The target is a bacterial N-acetyltransferase domain-containing protein.

Target sequence: MSDVPCQQLRDGTVQLRFLTEADAPAHCEAVNESVAEVSKWLPWAHAGYSEEESRDWIAAQPEARESGQAYEFGIFDEPSGRFLGCCGVNHVDPQNGGANVGYWVRTSATGRGVCTAAARLAVLFGLEELGLQRIEITAAIENAASRRVAEKLGARREGVMRKRFRIEGRPMDGVLYSLTDEDAEPLRAADGPTPRRQWTAE

Starting minibinder: SVIENLLNGMALIVANEAGEEYYLIVIRREEGKSRLRIRDSNGELVFDETSPEPFTEEFFEEIFEEFEFDDYYSYPF

In silico complex, binder last:
């Protein structure tokens, strides 16, 4: 029900923006490049992922934003404009002021701090632009890469969630991390250029 | 409920009674048309319907009955 806030976020190394139909080929290519790493934790990223699946997912996003339920961004390399993955605020709970942040980065762009940079921008978007007071990051306990991102953001580890995920039919524990509105200023002060438009370094 | 979330135009993973997962995407276009696409866990399209108007709760109830989907099991994707 709210107006859609800022459509793009930047830090000098990555740009987050909402995807359009024109992004579907790049999105599909990135998913297919990344099946071996991403499907372990995100089963929708199956072998043989089609461009039509990319188009469908992208086409569903405007209504999710208009209803305030999710804000999913594409991650782009700012110098080159190359599509690197997705990051977003989802499971928005306006009554309690909370949401989840999720992310994935194409295999060829891993290990370069891209995911942490994108997640920082998405968390700040949720806390500052959407006015949320709490962001959660949940990761399968064996997903060391996702857990490191949460830790690099300074998220508080709140505990183990028993059998929180079901991956290929098997239950797996998860780890819950959180960031609150009290964490926004430290996140904004982290290395990177001053965010444009809605965020000012203080 | 899952049906209430789908009325708002979401992309959700749902499961049938046997625990098999399906990918449901509701698309609303600027011309007022709505489309529901359902894919199985292999990505195969198993349902595709377009309507000139938004889908109703009754429409989704019929779909959920046909596929035996659990109305309380979903994840966004």
């Amino acid at each position: 029900m709210s107006d859609v806030p800022c459509q793009q976020l930047r830090d000098g190394t990555v740009q987050l923006r909402f995807l359009t139909e024109a992004d579907a080929p790049a999105h599909c290519e990135a998913v297919n490049e990344s099946v071996a790493e991403v499907s372990k934790w995100l089963p929708w990223a199956h072998a043989g992922y089609s461009e039509e699946e990319s188009r469908d997912w992208i086409a569903a996003q405007p209504e999710a934003r208009e209803s305030g339920q999710a804000y999913e961004f594409g991650i782009f390399d700012e110098p080159s404009g190359r599509f690197l993955g997705c990051c977003g605020v989802n499971h928005v709970d306006p009554q309690n002021g909370g949401a989840n942040v999720g992310y994935w980065v194409r295999t060829s762009a891993t290990g370069r701090g891209v995911c942490t940079a994108a997640a920082r921008l998405a968390v700040l978007f949720g806390l500052e632009e959407l006015g949320l007071q709490r962001i959660e990051i949940t990761a399968a306990i064996e997903n060391a890469a996702s857990r490191r991102v949460a830790e690099k953001l300074g998220a508080r580890r709140e505990g183990v969630m028993r059998k929180r995920f079901r991956i290929e039919g098997r239950p797996m524990d998860g780890v819950l991390y959180s960031l609150t509105d009290e964490d926004a200023e430290p996140l904004r002060a982290a290395d990177g250029p001053t965010p444009r438009r809605q965020w000012t370094a203080e | 409920s899952v049906i209430e979330n789908l009325l708002n135009g979401m992309a959700l993973i749902v499961a049938n009674e046997a625990g098999e997962e399906y990918y449901l995407i509701v698309i609303r276009r600027e011309e007022g048309k709505s489309r529901l696409r359902i894919r199985d866990s292999n990505g195969e399209l198993v349902f595709d319907e377009t309507s000139p108007e938004p889908f109703t709760e009754e429409f989704f109830e019929e779909i959920f009955e046909e596929f035996e989907f659990d109305d309380y099991y979903s994840y966004p994707f």

Nothing here has been measured: every structure and every effect on binding is a model's prediction.

The R28M mutant looks, in the model, like neither a better nor a worse binder than the starting design. The binder's Arg28, on its second strand, forms a salt bridge with Glu63 on a target helix. Methionine gives up the charge but still lies against Glu63, so the bridge seems dispensable. The starting design remains the incumbent.

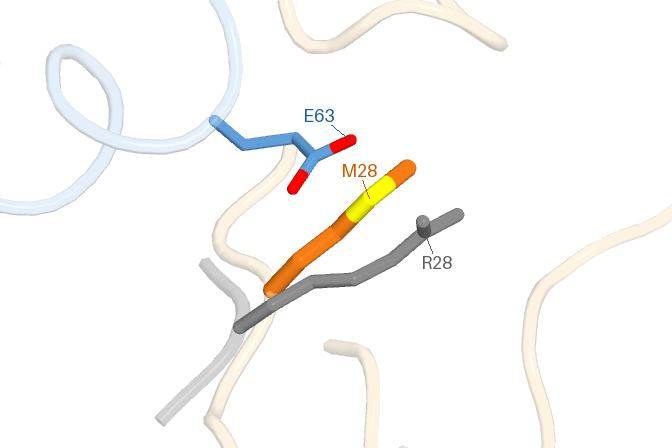
R28M beside target Glu63, with the old side chain in gray, the new one in orange and the target in blue. Only one of the repeated predictions is pictured each time, with dashes for its possible hydrogen bonds; the discussion ignores those that don't recur across predictions.

The F77V mutant's affinity is estimated to be lower than the incumbent's. Phe77, the binder's C-terminal residue, rests against the target's Trp44 and Trp57 and hydrogen-bonds to Trp57 through its backbone. Valine keeps these contacts, but a small branched side chain probably covers the tryptophans less well than a ring does.

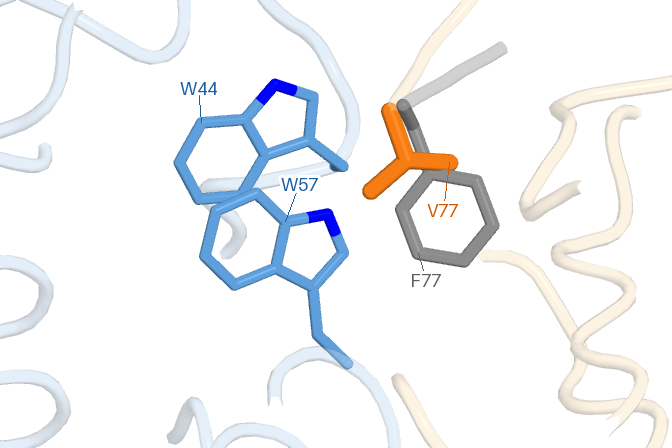
F77V with target Trp44 and Trp57.

With I13Q/R37K in place, the binder's hold is predicted to tighten. On the binder's first strand, Ile13 has no steady contact, while Gln13 grazes the target's Arg166. On the third, Lys37 preserves arginine's salt bridges to the target's Glu52 and Asp56. The binder's Glu21 also gains a hydrogen bond to the backbone of target Glu168. Neither edit can be credited alone, and both carry forward in the new incumbent.

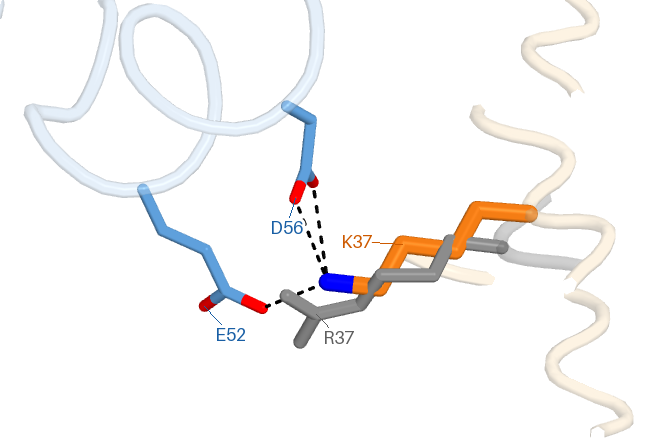
R37K with target Glu52 and Asp56.

For I27S, computed binding holds steady. The binder's Ile27, on the second strand, sits against the target's helical Asp56 and Ala59, whereas the smaller serine meets Ala59 and Ala60. Farther away, the binder's Tyr73 picks up target Phe165 and Arg166, while its Met10 leaves target Gln69. Gains and losses like these may cancel out. The edit is not kept.

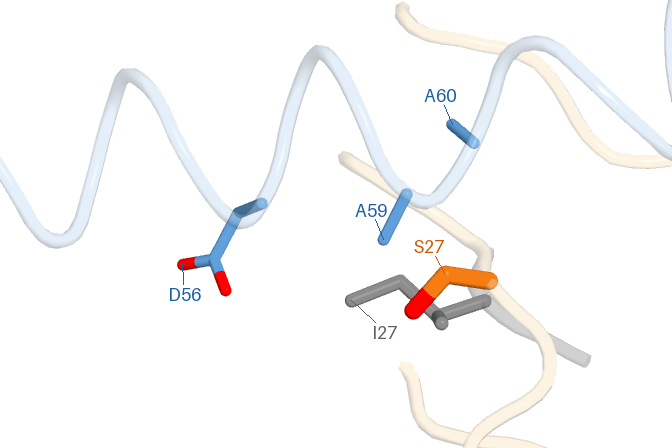
I27S with target Asp56, Ala59 and Ala60.

The predicted verdict on N8V is neutral for binding. Asn8, in the binder's first helix, leans on the target's Gln69 and makes a backbone hydrogen bond to target Ser67. Valine keeps the packing and loses the bond, which suggests that the bond adds little. Asn8 stays.

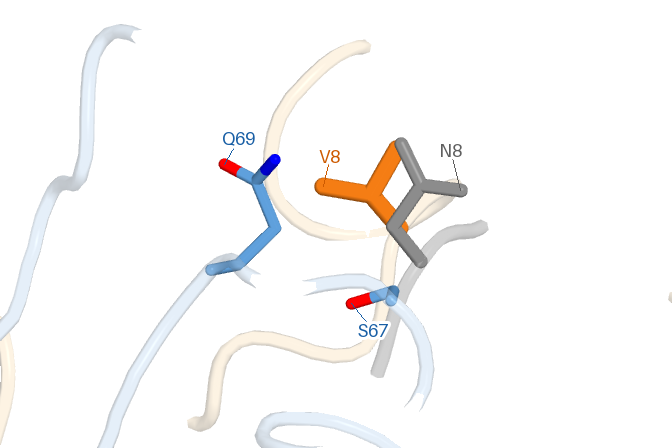
N8V with target Ser67 and Gln69.

The G9E/G19H mutant looks like a far worse binder in the prediction. Both glycines lie in binder loops, Gly9 brushing the target's Ala60, Glu63 and Ala64, and Gly19 skimming its Arg166 and Gly169. The model cannot place the mutant with confidence, so there are no new contacts to read. Glutamate might be repelled by Glu63, or either loop might need glycine's flexibility, but the pair leaves the cause open.

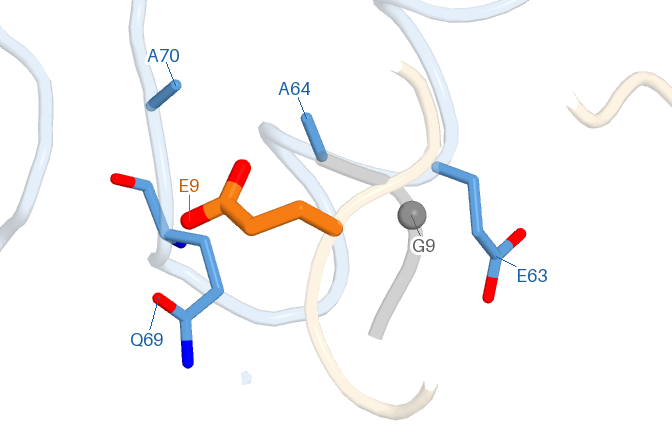
G9E, with the mutant laid onto the earlier design's pose, near target Glu63, Ala64, Gln69 and Ala70.

Affinity for R28Q is estimated to fall below the incumbent's. Glutamine abandons arginine's salt bridge with target Glu63 and settles against Ala59 as the pose shifts. The binder's Gln13 and Tyr22 reach the target's Pro43, but its Tyr23 leaves target Trp44 and its Ile25 leaves target Asp56. A polar amide may be a poor partner for alanine's methyl group, though so much moves that this is only a guess.

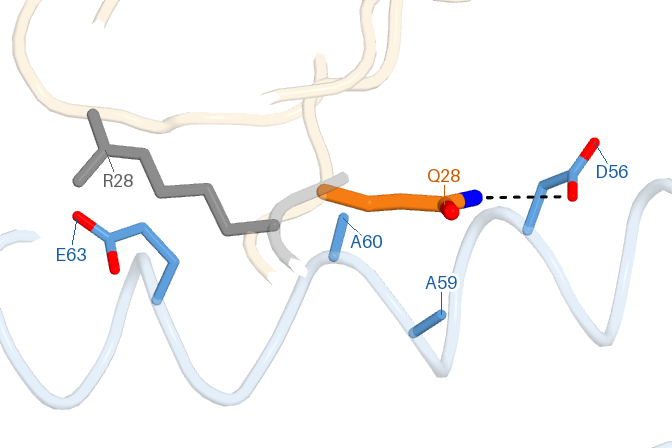
R28Q with target Asp56, Ala59, Ala60 and Glu63.

Given N8D/F77N, the binder's grip is expected to loosen. Asp8 still touches target Gln69 but loses the backbone bond to Ser67. Asn77 leaves the target's tryptophans altogether and hydrogen-bonds to the backbone of its Val101 and Thr138, while the neighboring binder residues Tyr75 and Pro76 lose packing. The earlier valine mutants point toward position 77 as the likelier cause, although an effect of Asp8 cannot be excluded.

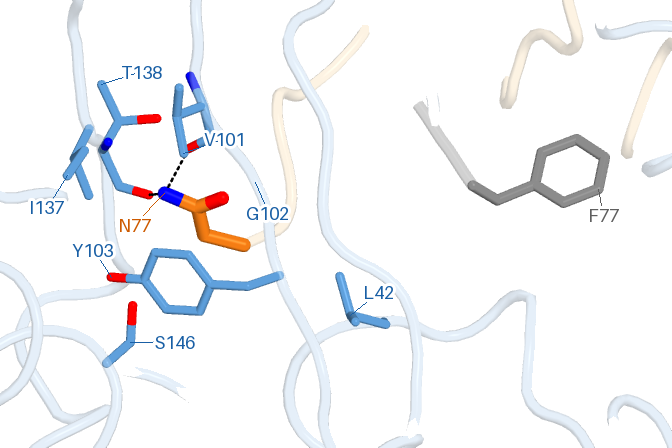
F77N, with the old binder laid onto the new pose, among target residues including Leu42, Val101, Tyr103 and Thr138.

With Y23D, predicted binding deteriorates sharply. Tyr23, on the binder's second strand, lies against the target's Trp44. Aspartate removes that aromatic contact and puts a negative charge close to target Glu53. Lost packing and charge repulsion probably compound each other.

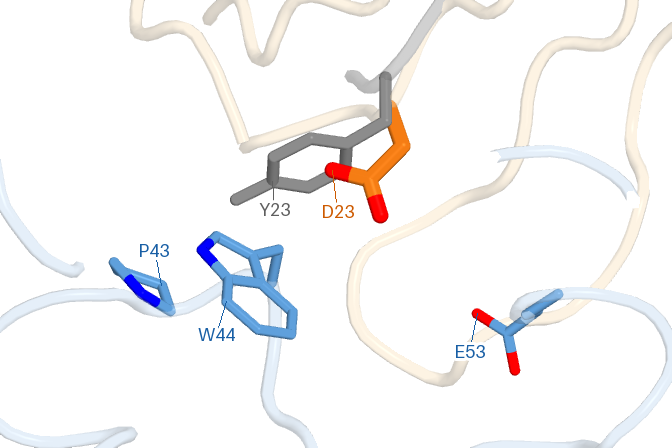
Y23D with target Pro43, Trp44 and Glu53.

The model's verdict on N8Q is neutral. The binder's longer amide keeps the backbone bond to target Ser67 and the packing on Gln69, and it adds a hydrogen bond to Gln69. Such bonds often gain little when they merely replace bonds to water, which may be the case here. The incumbent stands.

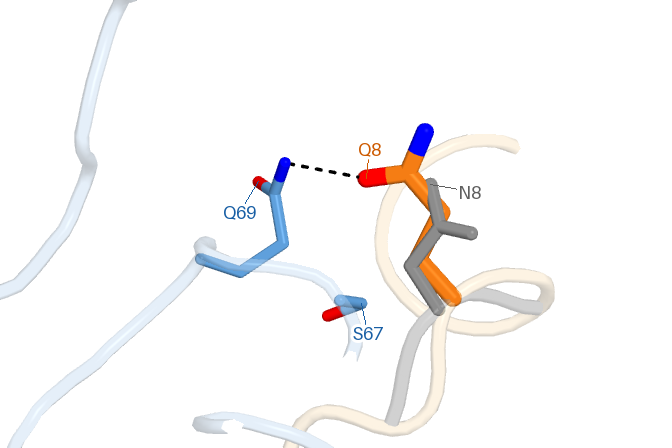
N8Q with target Ser67 and Gln69.

The G9F mutant is modelled as about as good a binder as the incumbent. Where the binder's glycine only skims the target helix, phenylalanine finds His91 in a target loop. Its neighbors readjust, with Met10 moving from target Gln69 to Glu63 and Asn8 losing its bond to target Ser67. Position 9 apparently does not require glycine, but the ring brings no net gain and is not kept.

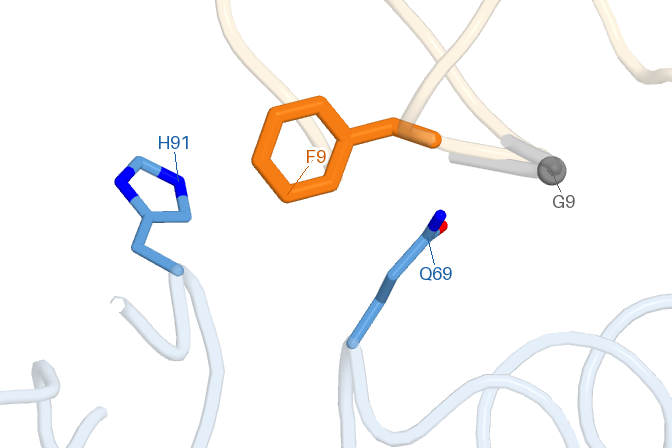
G9F, with the old binder laid onto the new pose, near target Gln69 and His91.

The estimated affinity of N8L is close to the incumbent's. Leucine retains the backbone bond to target Ser67 and nestles against both Ser67 and Gln69. With valine, glutamine and leucine all making little difference, binder position 8 appears tolerant of uncharged side chains. The edit is dropped.

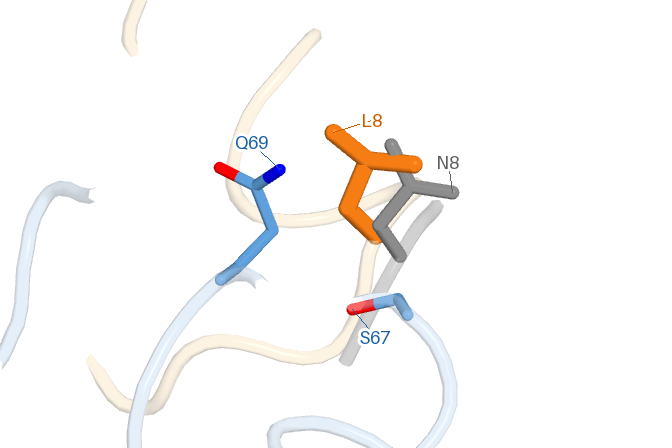
N8L with target Ser67 and Gln69.

With R28M added to the I13Q/R37K incumbent, the hold on the target is predicted to tighten. This time methionine leaves target Glu63 and lies across Asp56 and Ala59. The binder's second strand finds new footing: Tyr22 rests on target Pro43 and hydrogen-bonds to its backbone, Leu24 takes over from Tyr23 at target Trp44, and Ile25 comes off target Asp56.

R28Q causes a partly similar rearrangement yet fares worse, so methionine's nonpolar chain may be what suits this spot. The same edit is neutral in the starting design, a sign that its value depends on the rest of the binder. R28M joins the incumbent.

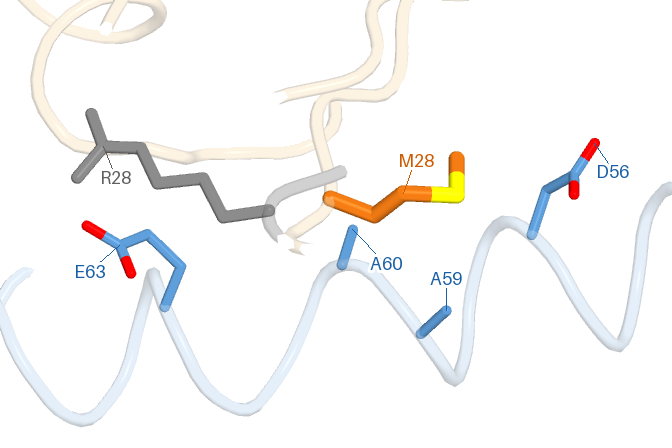
R28M with target Asp56, Ala59, Ala60 and Glu63.

For Y22Q, computed binding drops steeply. Glutamine gives up the second-strand tyrosine's packing and hydrogen bond at target Pro43, and bonds to the backbone of target Arg166 instead. The binder's Leu24 also loses target Trp44, and its Phe77 loses the backbone bond to target Trp57. Aromatic rings sit well on proline, and this one seems to steady the surrounding interface.

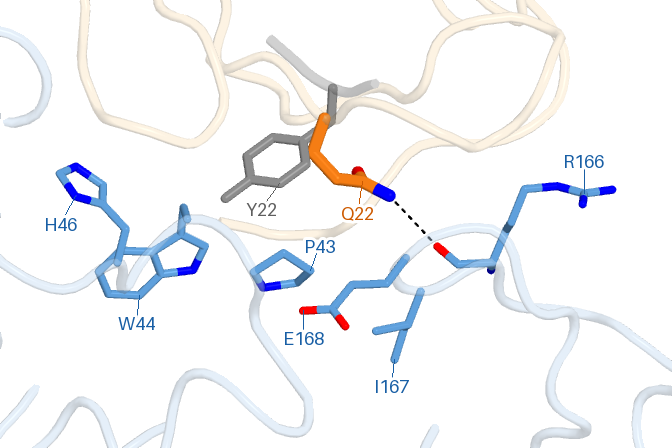
Y22Q with target Pro43, Trp44, His46, Arg166, Ile167 and Glu168.

The predicted verdict on I27L is stabilizing for binding. In the current pose, the binder's Ile27 only grazes target Ala60, and leucine just as lightly touches Ala60 and Glu63. These local contacts do not explain the gain. It may arise at the binder's Tyr73, which now hydrogen-bonds to the backbone of target Lys163 and lies against Phe165 and Arg166, though similar packing brings no net benefit in I27S. The edit carries forward.

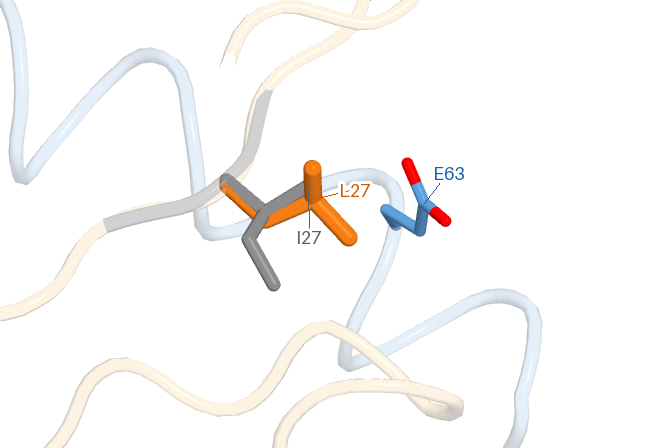
I27L with target Glu63.

The F77Y mutant looks like a better binder than the incumbent in the model. The binder's terminal ring keeps its place against target Trp44 and Trp57, along with the backbone bond to Trp57. It now also touches and hydrogen-bonds to target Tyr49. Tyrosine seems to preserve the aromatic coverage that valine and asparagine lack while giving its hydroxyl a partner. F77Y enters the incumbent.

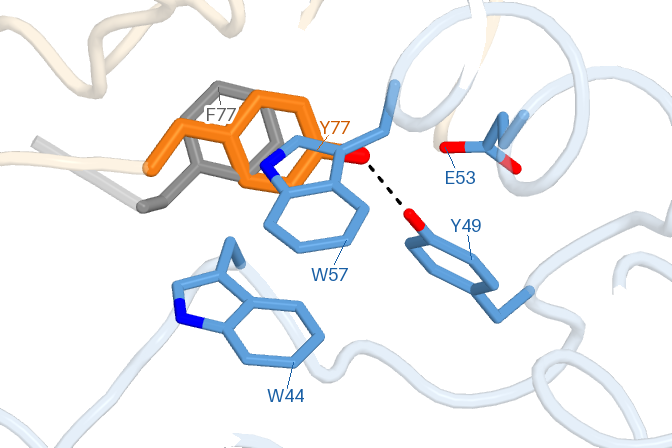
F77Y with target Trp44, Tyr49, Glu53 and Trp57.

The affinity of N5E is estimated to be far below the incumbent's. Asn5, in the binder's first helix, hydrogen-bonds to target Gln69, whereas glutamate bonds to target His91. Meanwhile the binder's Tyr72 lets go of target Arg164, and its Tyr73 loses the bond to the backbone of target Lys163. The longer, charged side chain may pull the binder out of position at the expense of those contacts. Asn5 stays.

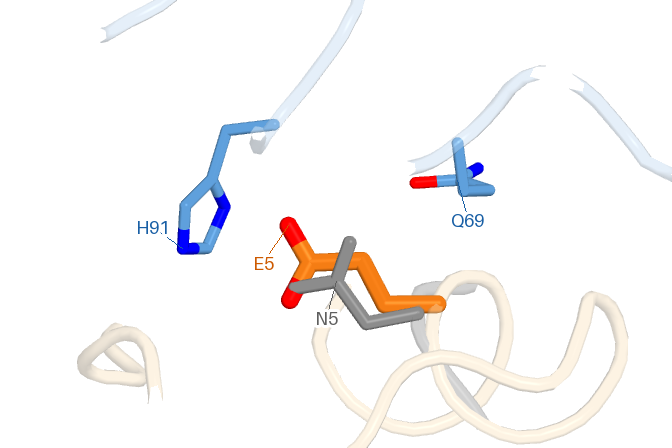
N5E with target Gln69 and His91.

The best design overall is I13Q/I27L/R28M/R37K/F77Y. It is predicted to bind far better than the starting design, with a confidently modelled interface.

Final sequence: SVIENLLNGMALQVANEAGEEYYLIVLMREEGKSRLKIRDSNGELVFDETSPEPFTEEFFEEIFEEFEFDDYYSYPY

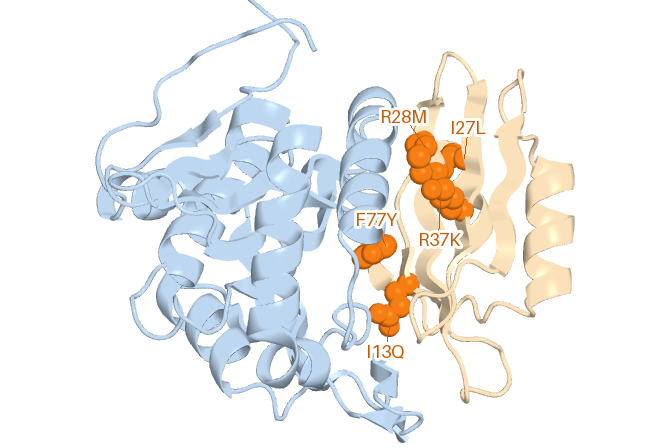
The final complex, with the target in pale blue, the binder in pale orange and the side chains that differ from the start as orange spheres.

For this target, the predictions chiefly favor aromatic and nonpolar side chains around its Pro43, Trp44 and Trp57. Binder position 77 does best with a ring, especially a tyrosine that can reach target Tyr49. The binder's Tyr22 covers target Pro43, with Leu24 alongside on Trp44, and its Tyr23 matters at least in the earlier pose.

Along the target's acidic helix, the favored design keeps positive charges at binder positions 37 and 39, paired with Glu52 and Asp56, although removing those charges is untested. Position 28 needs no salt bridge and does best with methionine, while leucine is preferred at 27. At the target's Lys163 to Arg166, the binder's Tyr72, Tyr73 and Tyr75 supply packing and backbone hydrogen bonds. Near target Gln69, asparagine is favored over glutamate at binder position 5, and position 8 accepts several uncharged residues.

The predictions argue against small or polar replacements for the binder's rings at 22, 23 and 77, above all an acid near target Glu53. They also disfavor glutamine at 28 and the G9E/G19H pair. A new hydrogen bond looks worthwhile mainly when the packing around it survives.